# Mutational analysis of a minibinder against an Oceanobacillus GNAT family N-acetyltransferase

Target sequence: MKVMPVKHATYEQLDDFLTRNDRIDKPLLFDKGFVVEIGGRIEASFILDELDSGGYWLKQLYITQSHAAKLPVLLETILQIARKQEAKIVYVHSHQPVVDILLESLDFQQEKNKQNIPEKSVTSGCWWSYHVS

Starting binder, 64 residues: QKKSKHFLKMLKKMSKEDRKLLIKLRKLLRRYKKAPKDDRAEVIKEFQEVFDELFKNFEYEINV

Predicted starting complex, target first:
Amino acid sequence: MKVMPVKHATYEQLDDFLTRNDRIDKPLLFDKGFVVEIGGRIEASFILDELDSGGYWLKQLYITQSHAAKLPVLLETILQIARKQEAKIVYVHSHQPVVDILLESLDFQQEKNKQNIPEKSVTSGCWWSYHVS
Amino acid sequence: QKKSKHFLKMLKKMSKEDRKLLIKLRKLLRRYKKAPKDDRAEVIKEFQEVFDELFKNFEYEINV
């Protein structure tokens, strides 16, 4: 499993991935995104969006079905990347039971106070946070 | 560790089959956290079996 900024991937690798996954927000991915290479093929992507307060918002985490079981490892790797970028906290928004279970099991804490979340206009689902340091 | 009210509410809304798979997933994640790094590959293999079964029963896409 190799995680890299989108700009380090070849056009061929990116075209293969984006053709298979046409719902991905391409401008944001190319600006702030990372891709995950597994077995020589891009199989996941995510965005670490830096917030004004020194936190990060983990957005648009996508993994192909055949590699979904690697999500715990990927999430731990993302937290290591955030730590290297001097993040104090990582936020995640979830609408899905499987994601909620993953986040809780990896010691993310559910955010119940709307004043702490990255985007107050997002009112459905659950917000989660992880203190990196 | 207590199950959250959110998790219990989600379980009540799901089919019996999906509920069993999510409970199994949660148990596997607890083993993943406790396992030495050298043993985690076997736990990941068991995860993949659970995810393969979930995707057989409905279209499911992991997004956050």
């Amino acid at each position: 499993m190799k995680v890299m900024p989108v700009k380090h991937a070849t056009y061929e690798q990116l075209d293969d991935f984006l053709t298979r996954n046409d719902r991905i927000d391409k401008p944001l991915l190319f600006d702030k995104g990372f891709v995950v290479e597994i077995g020589g093929r891009i199989e996941a992507s995510f965005i670490l969006d830096e917030l004004d307060s020194g936190g990060y918002w983990l957005k648009q985490l996508y993994i192909t079905q055949s590699h979904a079981a690697k999500l715990p490892v990927l999430l731990e790797t993302i937290l290591q990347i955030a730590r290297k970028q001097e993040a104090k906290i990582v936020y995640v928004h979830s609408h899905q039971p499987v994601v909620d279970i993953l986040l809780e099991s990896l010691d993310f804490q559910q955010e119940k106070n709307k004043q702490n979340i990255p985007e107050k206009s997002v009112t459905s689902g659950c917000w989660w946070s992880y203190h990196v340091s | 560790q207590k199950k959250s009210k959110h998790f219990l509410k989600m379980l009540k809304k799901m089919s019996k089959e999906d509920r069993k798979l999510l409970i199994k997933l949660r148990k596997l994640l607890r083993r993943y956290k406790k396992a030495p790094k050298d043993d985690r590959a076997e736990v990941i293999k068991e995860f993949q079996e659970v995810f393969d079964e979930l995707f057989k029963n409905f279209e499911y896409e992991i997004n956050v």

The site on the acetyltransferase centers on two helical stretches, A68 to E76 and P97 to L106, whose hydrophobic surface is bordered by acidic E76, D100, E104 and D107. Binder helix 1 lies near target P97, D100 and I101, helix 2 spans both stretches, and helix 3 covers target A68 and A69. The binder's C-terminal tail reaches the target strand containing Q60 and L61. All structures and binding outcomes here are computational estimates, and none has been measured.

## 1. F55E

F55E in the binder is expected to leave affinity for the target intact. The helix 3 phenylalanine rests against target Q65, as does the glutamate, and the backbone of binder F51 gains a hydrogen bond to Q65. This polar neighbor apparently does not require an aromatic partner. The starting design stays.

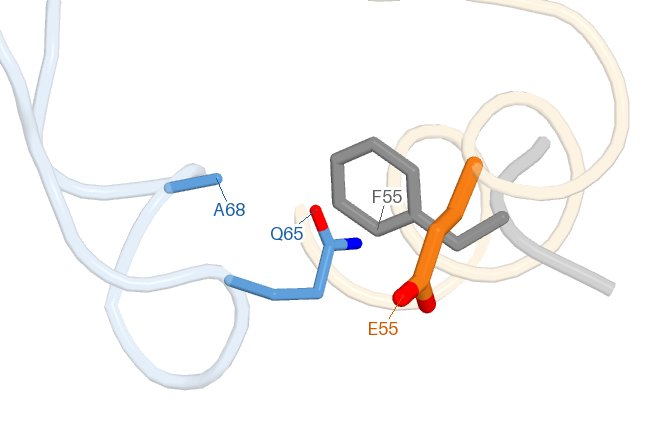
F55E beside target Q65 and A68, with the old side chain gray, the new one orange and target residues blue. Each close-up shows one of several predicted models, with close polar atoms joined by dashes; the description keeps to bonds found in a majority of the models.

## 2. K33E + Q48S

With K33E + Q48S, the binder is predicted to underperform the starting design. Binder K33 in helix 2 forms a salt bridge with target D107, and Q48 in helix 3 hydrogen bonds to the backbone of target Q65 and A69. The mutant cannot be placed reliably, so its contacts are unknown. Charge repulsion or serine's short reach could be responsible, and neither mutation is kept.

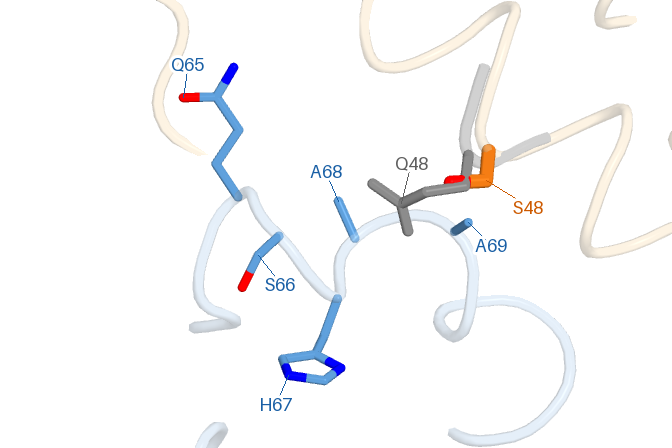
Q48S with target residues Q65 to A69.

## 3. Y32K + F51M

The modelled interaction between the target and the Y32K + F51M variant is essentially unaffected. Binder Y32 in helix 2 covers target P72 and V73 and hydrogen bonds to E76, whereas lysine finds no lasting partner. In helix 3, M51 retains the phenylalanine's contacts with target A69 and V98 but not A68. The salt bridge from binder R40 to target E76 also disappears. The contacts do not explain why these losses are tolerated, and the pair is set aside.

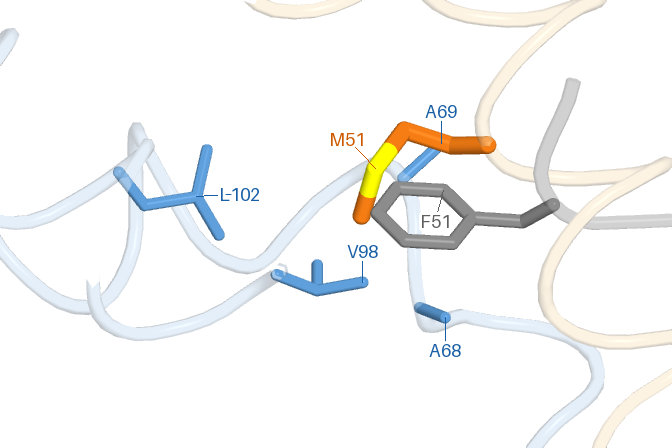
F51M with target A68, A69, V98 and L102.

## 4. K33I + F55Y

K33I + F55Y seems binding-neutral in the prediction. Isoleucine at binder position 33 exchanges the salt bridge with target D107 for contact with S105, while Y55 lies against target Q65 as phenylalanine does. The salt bridge therefore appears dispensable in this setting. The starting design remains the best design so far.

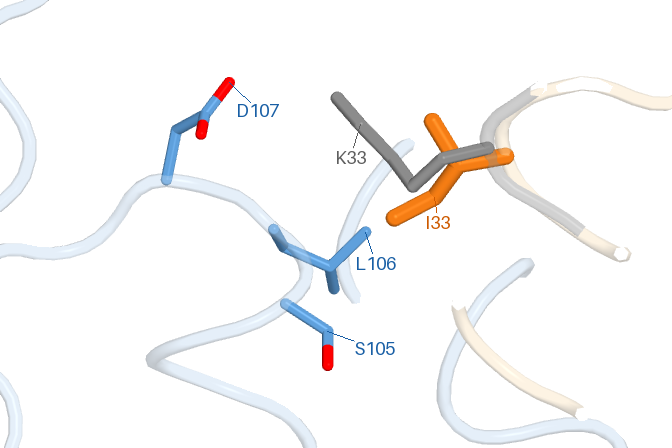
K33I with target S105, L106 and D107.

## 5. F7I + Y32W

The F7I + Y32W mutant looks like an improvement in predicted binding. In helix 1, I7 keeps the phenylalanine's contact with target I101 and adds D100. W32 still covers target P72, V73 and E76 but gives up the tyrosine's hydrogen bond, and the backbone of binder S4 now bonds to target E104. A smaller residue may let helix 1 settle, or the broad indole may suit the proline and valine, but the effects are not separated. Both mutations are carried forward.

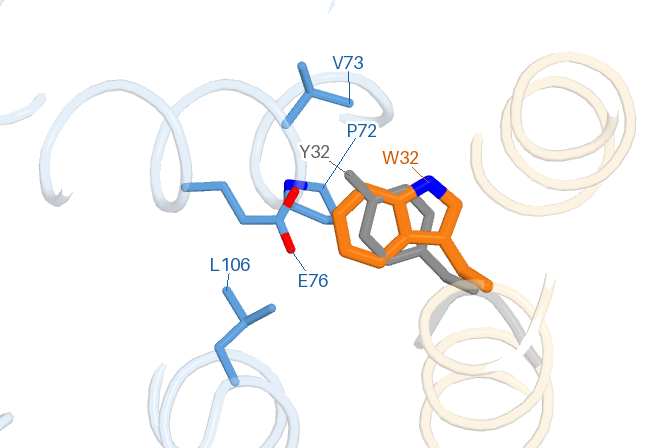
Y32W with target P72, V73, E76 and L106.

## 6. I44D

I44D is probably indistinguishable from the best design so far in computed affinity. The helix 3 isoleucine sits against target A69, which aspartate only grazes, and contacts shift in the binder's tail. Tolerance of a charge suggests that position 44 is peripheral. I44 is retained.

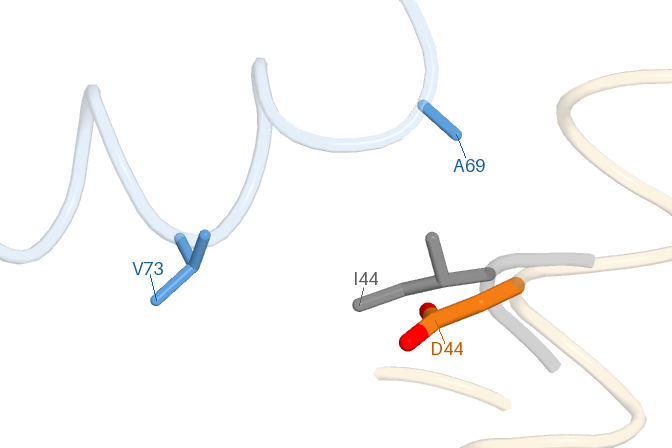
I44D with target A69 and V73.

## 7. M10H + R26M

M10H + R26M is expected to lower affinity for the target. Binder M10 in helix 1 spans target P97, D100 and I101; histidine keeps P97 and hydrogen bonds to D100 but loses I101. In helix 2, M26 preserves the arginine's contact with target I101 but cannot form its salt bridge with E104. Reduced hydrophobic cover, the missing charge pair or some lost tail contacts may account for the decline. Both mutations are dropped.

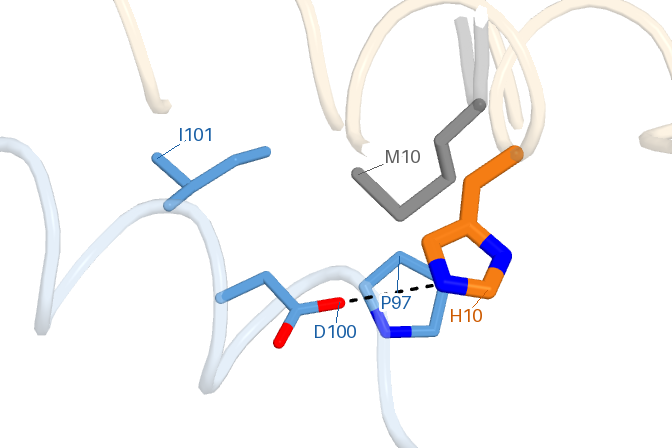
M10H with target P97, D100 and I101.

## 8. F47I

With F47I, the binder is predicted to outbind the best design so far by a wide margin. The helix 3 phenylalanine touches target A69 and P72, and isoleucine touches only A69. Meanwhile, binder Q48 gains a hydrogen bond to the backbone of target A68, and binder Y60 engages target Q65 and V98, although a few contacts elsewhere lapse. A plausible inference is that the rigid ring keeps helix 3 from seating well on the small alanines. F47I is carried forward.

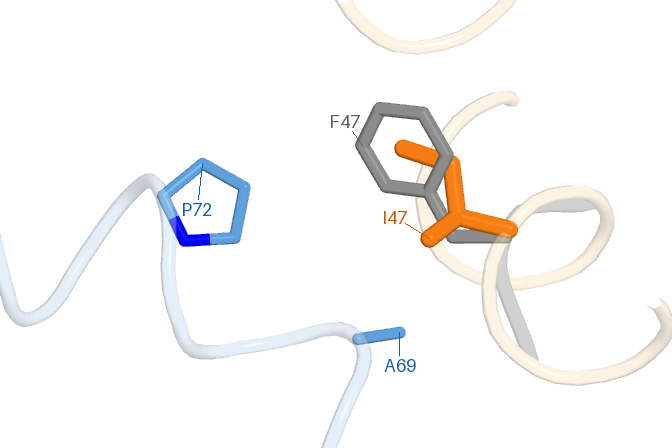
F47I with target A69 and P72.

## 9. M14Y + W32Y

The predicted interaction is largely unaffected by M14Y + W32Y. Tyrosine at binder loop position 14 meets target P97 just as methionine does. Y32 recovers the hydrogen bond to target E76 and loses a contact that tryptophan makes with L106 in the best design so far. Either aromatic residue seems acceptable at position 32, and the pair is not adopted.

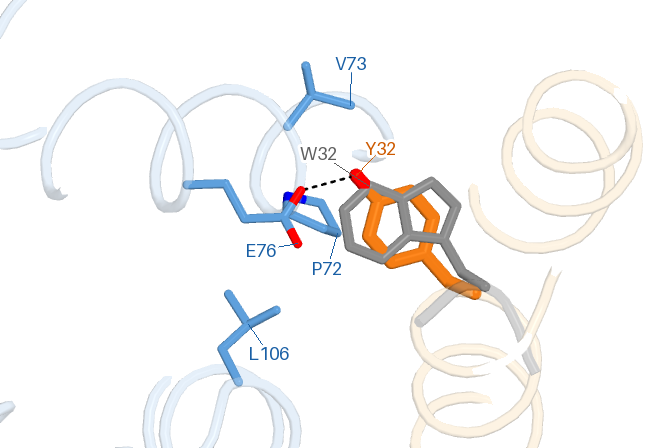
W32Y with target P72, V73, E76 and L106.

## 10. L29S + E61S

L29S + E61S appears binding-neutral in the model. Binder L29 in helix 2 lies among target P72, I101, L102 and S105, a patch that serine hardly reaches. In the tail, S61 loses the glutamate's salt bridge with target R23 and its backbone hydrogen bond to Q96. Compensation may come from binder L25, which now meets target I101 and L102, and from a backbone bond between binder I62 and target I63. Neither serine is kept.

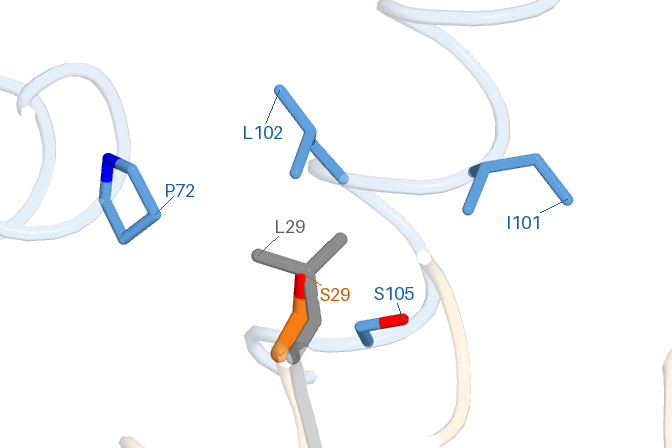
L29S with target P72, I101, L102 and S105.

## 11. H6Y + E61G

The H6Y + E61G mutant is predicted to bind about as well as the best design so far. In helix 1, Y6 preserves the histidine's hydrogen bond to target D100 and contacts with Q110 and C126, and extends to W128. G61 forfeits the salt bridge with target R23, and neighboring binder Y60 loses its hold on target Q65 and V98. A gain in helix 1 could be masked by a looser tail. The pair is not carried forward.

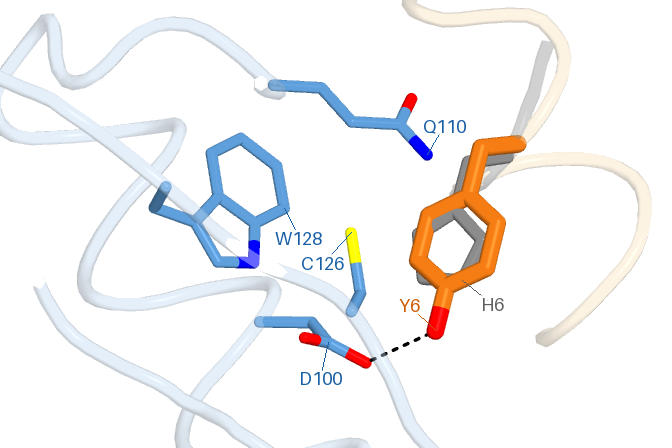
H6Y with target D100, Q110, C126 and W128.

## 12. I47M

I47M probably matches the best design so far in computed affinity. Where the binder's isoleucine rests on target A69, methionine only brushes A69 and P72. This suggests that the advantage over phenylalanine comes from avoiding the ring more than from a specific isoleucine contact. I47 stays.

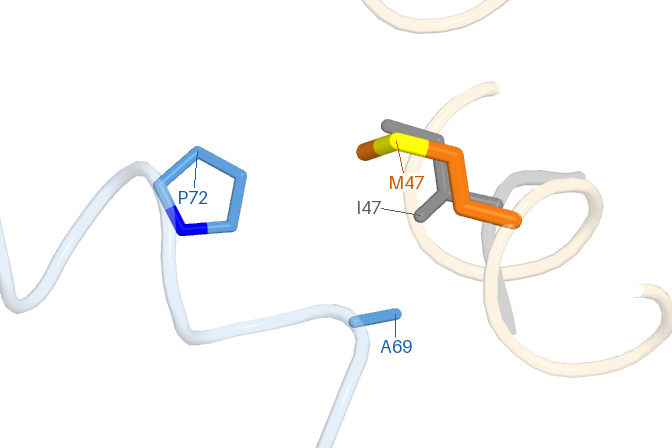
I47M with target A69 and P72.

## 13. H6Y + V64M

H6Y + V64M is expected to raise affinity for the target. Binder Y6 again keeps the bond to target D100 and adds contact with W128. At the C-terminus, M64 occupies the valine's place among target L61, V92 and V99, and its backbone hydrogen bonds now involve target L61 as well as Q60. The longer, flexible side chain may fill this hydrophobic recess better. Neither mutation is tested alone, so the credit is shared and both are carried forward.

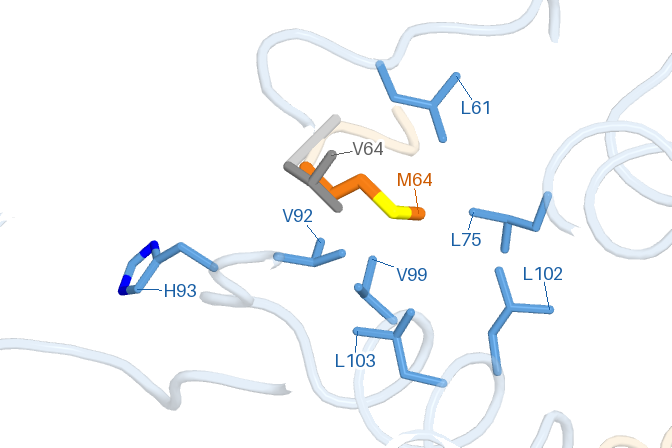
V64M with surrounding target residues including L61, V92 and V99.

## 14. I7H + I47L

With I7H + I47L, the binder is predicted to fall behind the best design so far. Binder I7 lies against target D100, I101 and E104, but histidine maintains no consistent contact, and adjacent Y6 loses target D100 and Q110. L47 touches target A69 as isoleucine does. The changes point toward a polar ring unsettling helix 1, although a cost from leucine cannot be excluded. Both mutations are dropped.

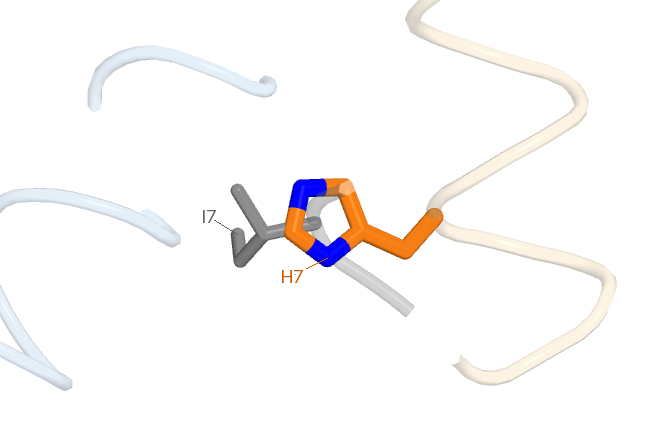
I7H, with the old binder laid onto the new pose and no target residue close enough to be drawn.

## 15. I47F + Q48T

The modelled interaction suffers greatly in the I47F + Q48T variant. Binder position 47 shifts its contact from target A69 to P72. Threonine loses the hydrogen bonds that Q48 makes to the backbone of target Q65, A68 and A69, and binder I44 and Y60 also lose contacts. The result agrees with the earlier preference against phenylalanine, and the shorter side chain at position 48 may add to the cost. I47 and Q48 are retained.

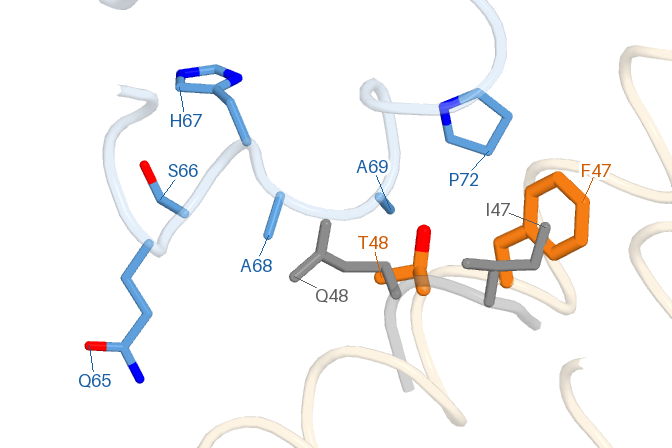
I47F + Q48T with target Q65 to A69 and P72.

## 16. F55H + Y60Q

F55H + Y60Q seems to make little difference to predicted binding. Binder H55 keeps the phenylalanine's contact with target Q65 but not A68. In the tail, Q60 lacks the tyrosine's backbone hydrogen bond to target Q65, while the backbone of binder F51 gains one, perhaps compensating. Position 55 again appears permissive, and the best design so far is unchanged.

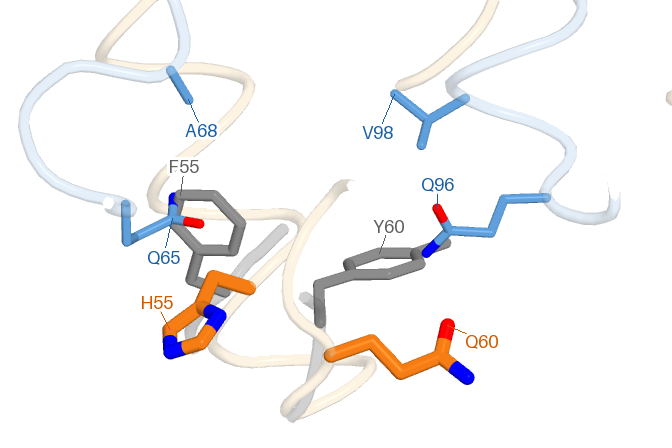
F55H + Y60Q with target Q65, A68, Q96 and V98.

## 17. L29F + Q48R

The L29F + Q48R mutant looks level with the best design so far in predicted affinity. Binder F29 meets the same target residues as leucine: P72, I101, L102 and S105. R48 loses the glutamine's hydrogen bonds to the target backbone and only skims S66 and A69. Those bonds are thus apparently not essential, unless the larger F29 offsets their loss. Neither mutation is kept.

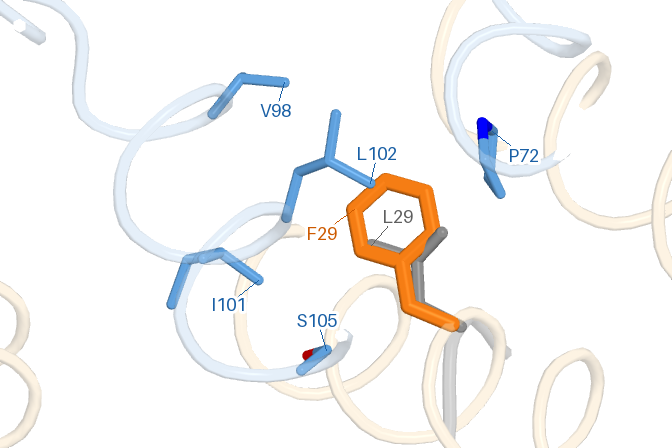
L29F with target P72, V98, I101, L102 and S105.

## 18. K3M + I62T

K3M + I62T probably binds more tightly than the best design so far, according to the model. Near the binder's N-terminus, lysine and methionine alike make only marginal contact with target E104, though the backbone of binder S4 regains its bond to that residue. In the tail, T62 exchanges the isoleucine's contact with target L71 for contacts with I63 and Q65 and a hydrogen bond to the I63 backbone. A small hydroxyl-bearing residue plausibly suits this exposed backbone, but its effect is not isolated. Both mutations are kept.

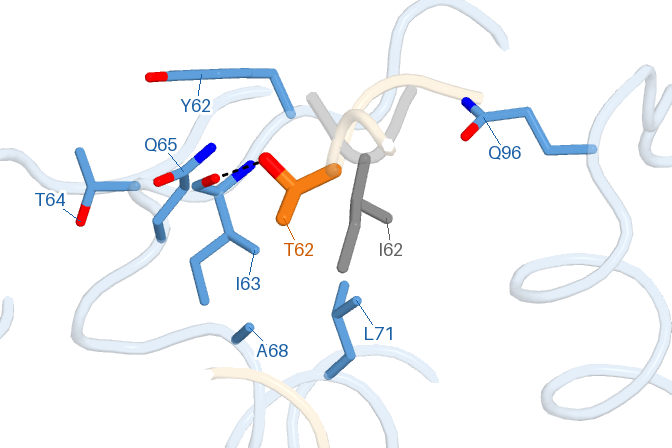
I62T with nearby target residues including I63, Q65 and L71.

## Final design

The overall best design carries K3M + H6Y + F7I + Y32W + F47I + I62T + V64M. It is predicted to bind far better than the starting design, with a confidently modelled interface.

Final sequence: QKMSKYILKMLKKMSKEDRKLLIKLRKLLRRWKKAPKDDRAEVIKEIQEVFDELFKNFEYETNM

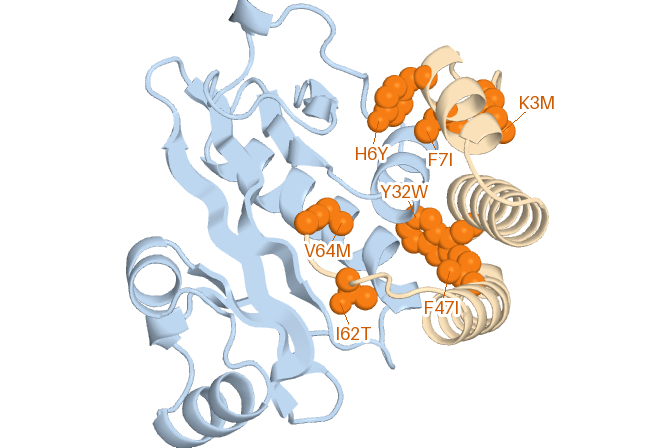
The final complex, with the target pale blue, the binder pale orange and side chains that differ from the start as orange spheres.

## What the predictions favor

The clearest preference is at binder position 47, facing target A69, where aliphatic isoleucine or methionine is favored over phenylalanine. Along target P97, D100 and I101, the predictions favor hydrophobic I7 and M10, with Y6 bonding to D100 and reaching W128. In the tail, they favor T62 against the target backbone and M64 among target L61, V92 and V99. Apart from position 47, these preferences rest on paired mutations.

The favored design also places an aromatic residue at position 32 over target P72 and V73, Q48 against the backbone around target A69, and basic R26, R30, K33 and R40 along the acidic border. Binder positions 14, 29, 44, 55, 60 and 61 appear tolerant of the substitutions tried.

The predictions argue most directly against phenylalanine at binder position 47. With less certainty, they also disfavor histidine at 7 or 10, loss of the positive charge at 26, glutamate at 33, and short serine or threonine at 48.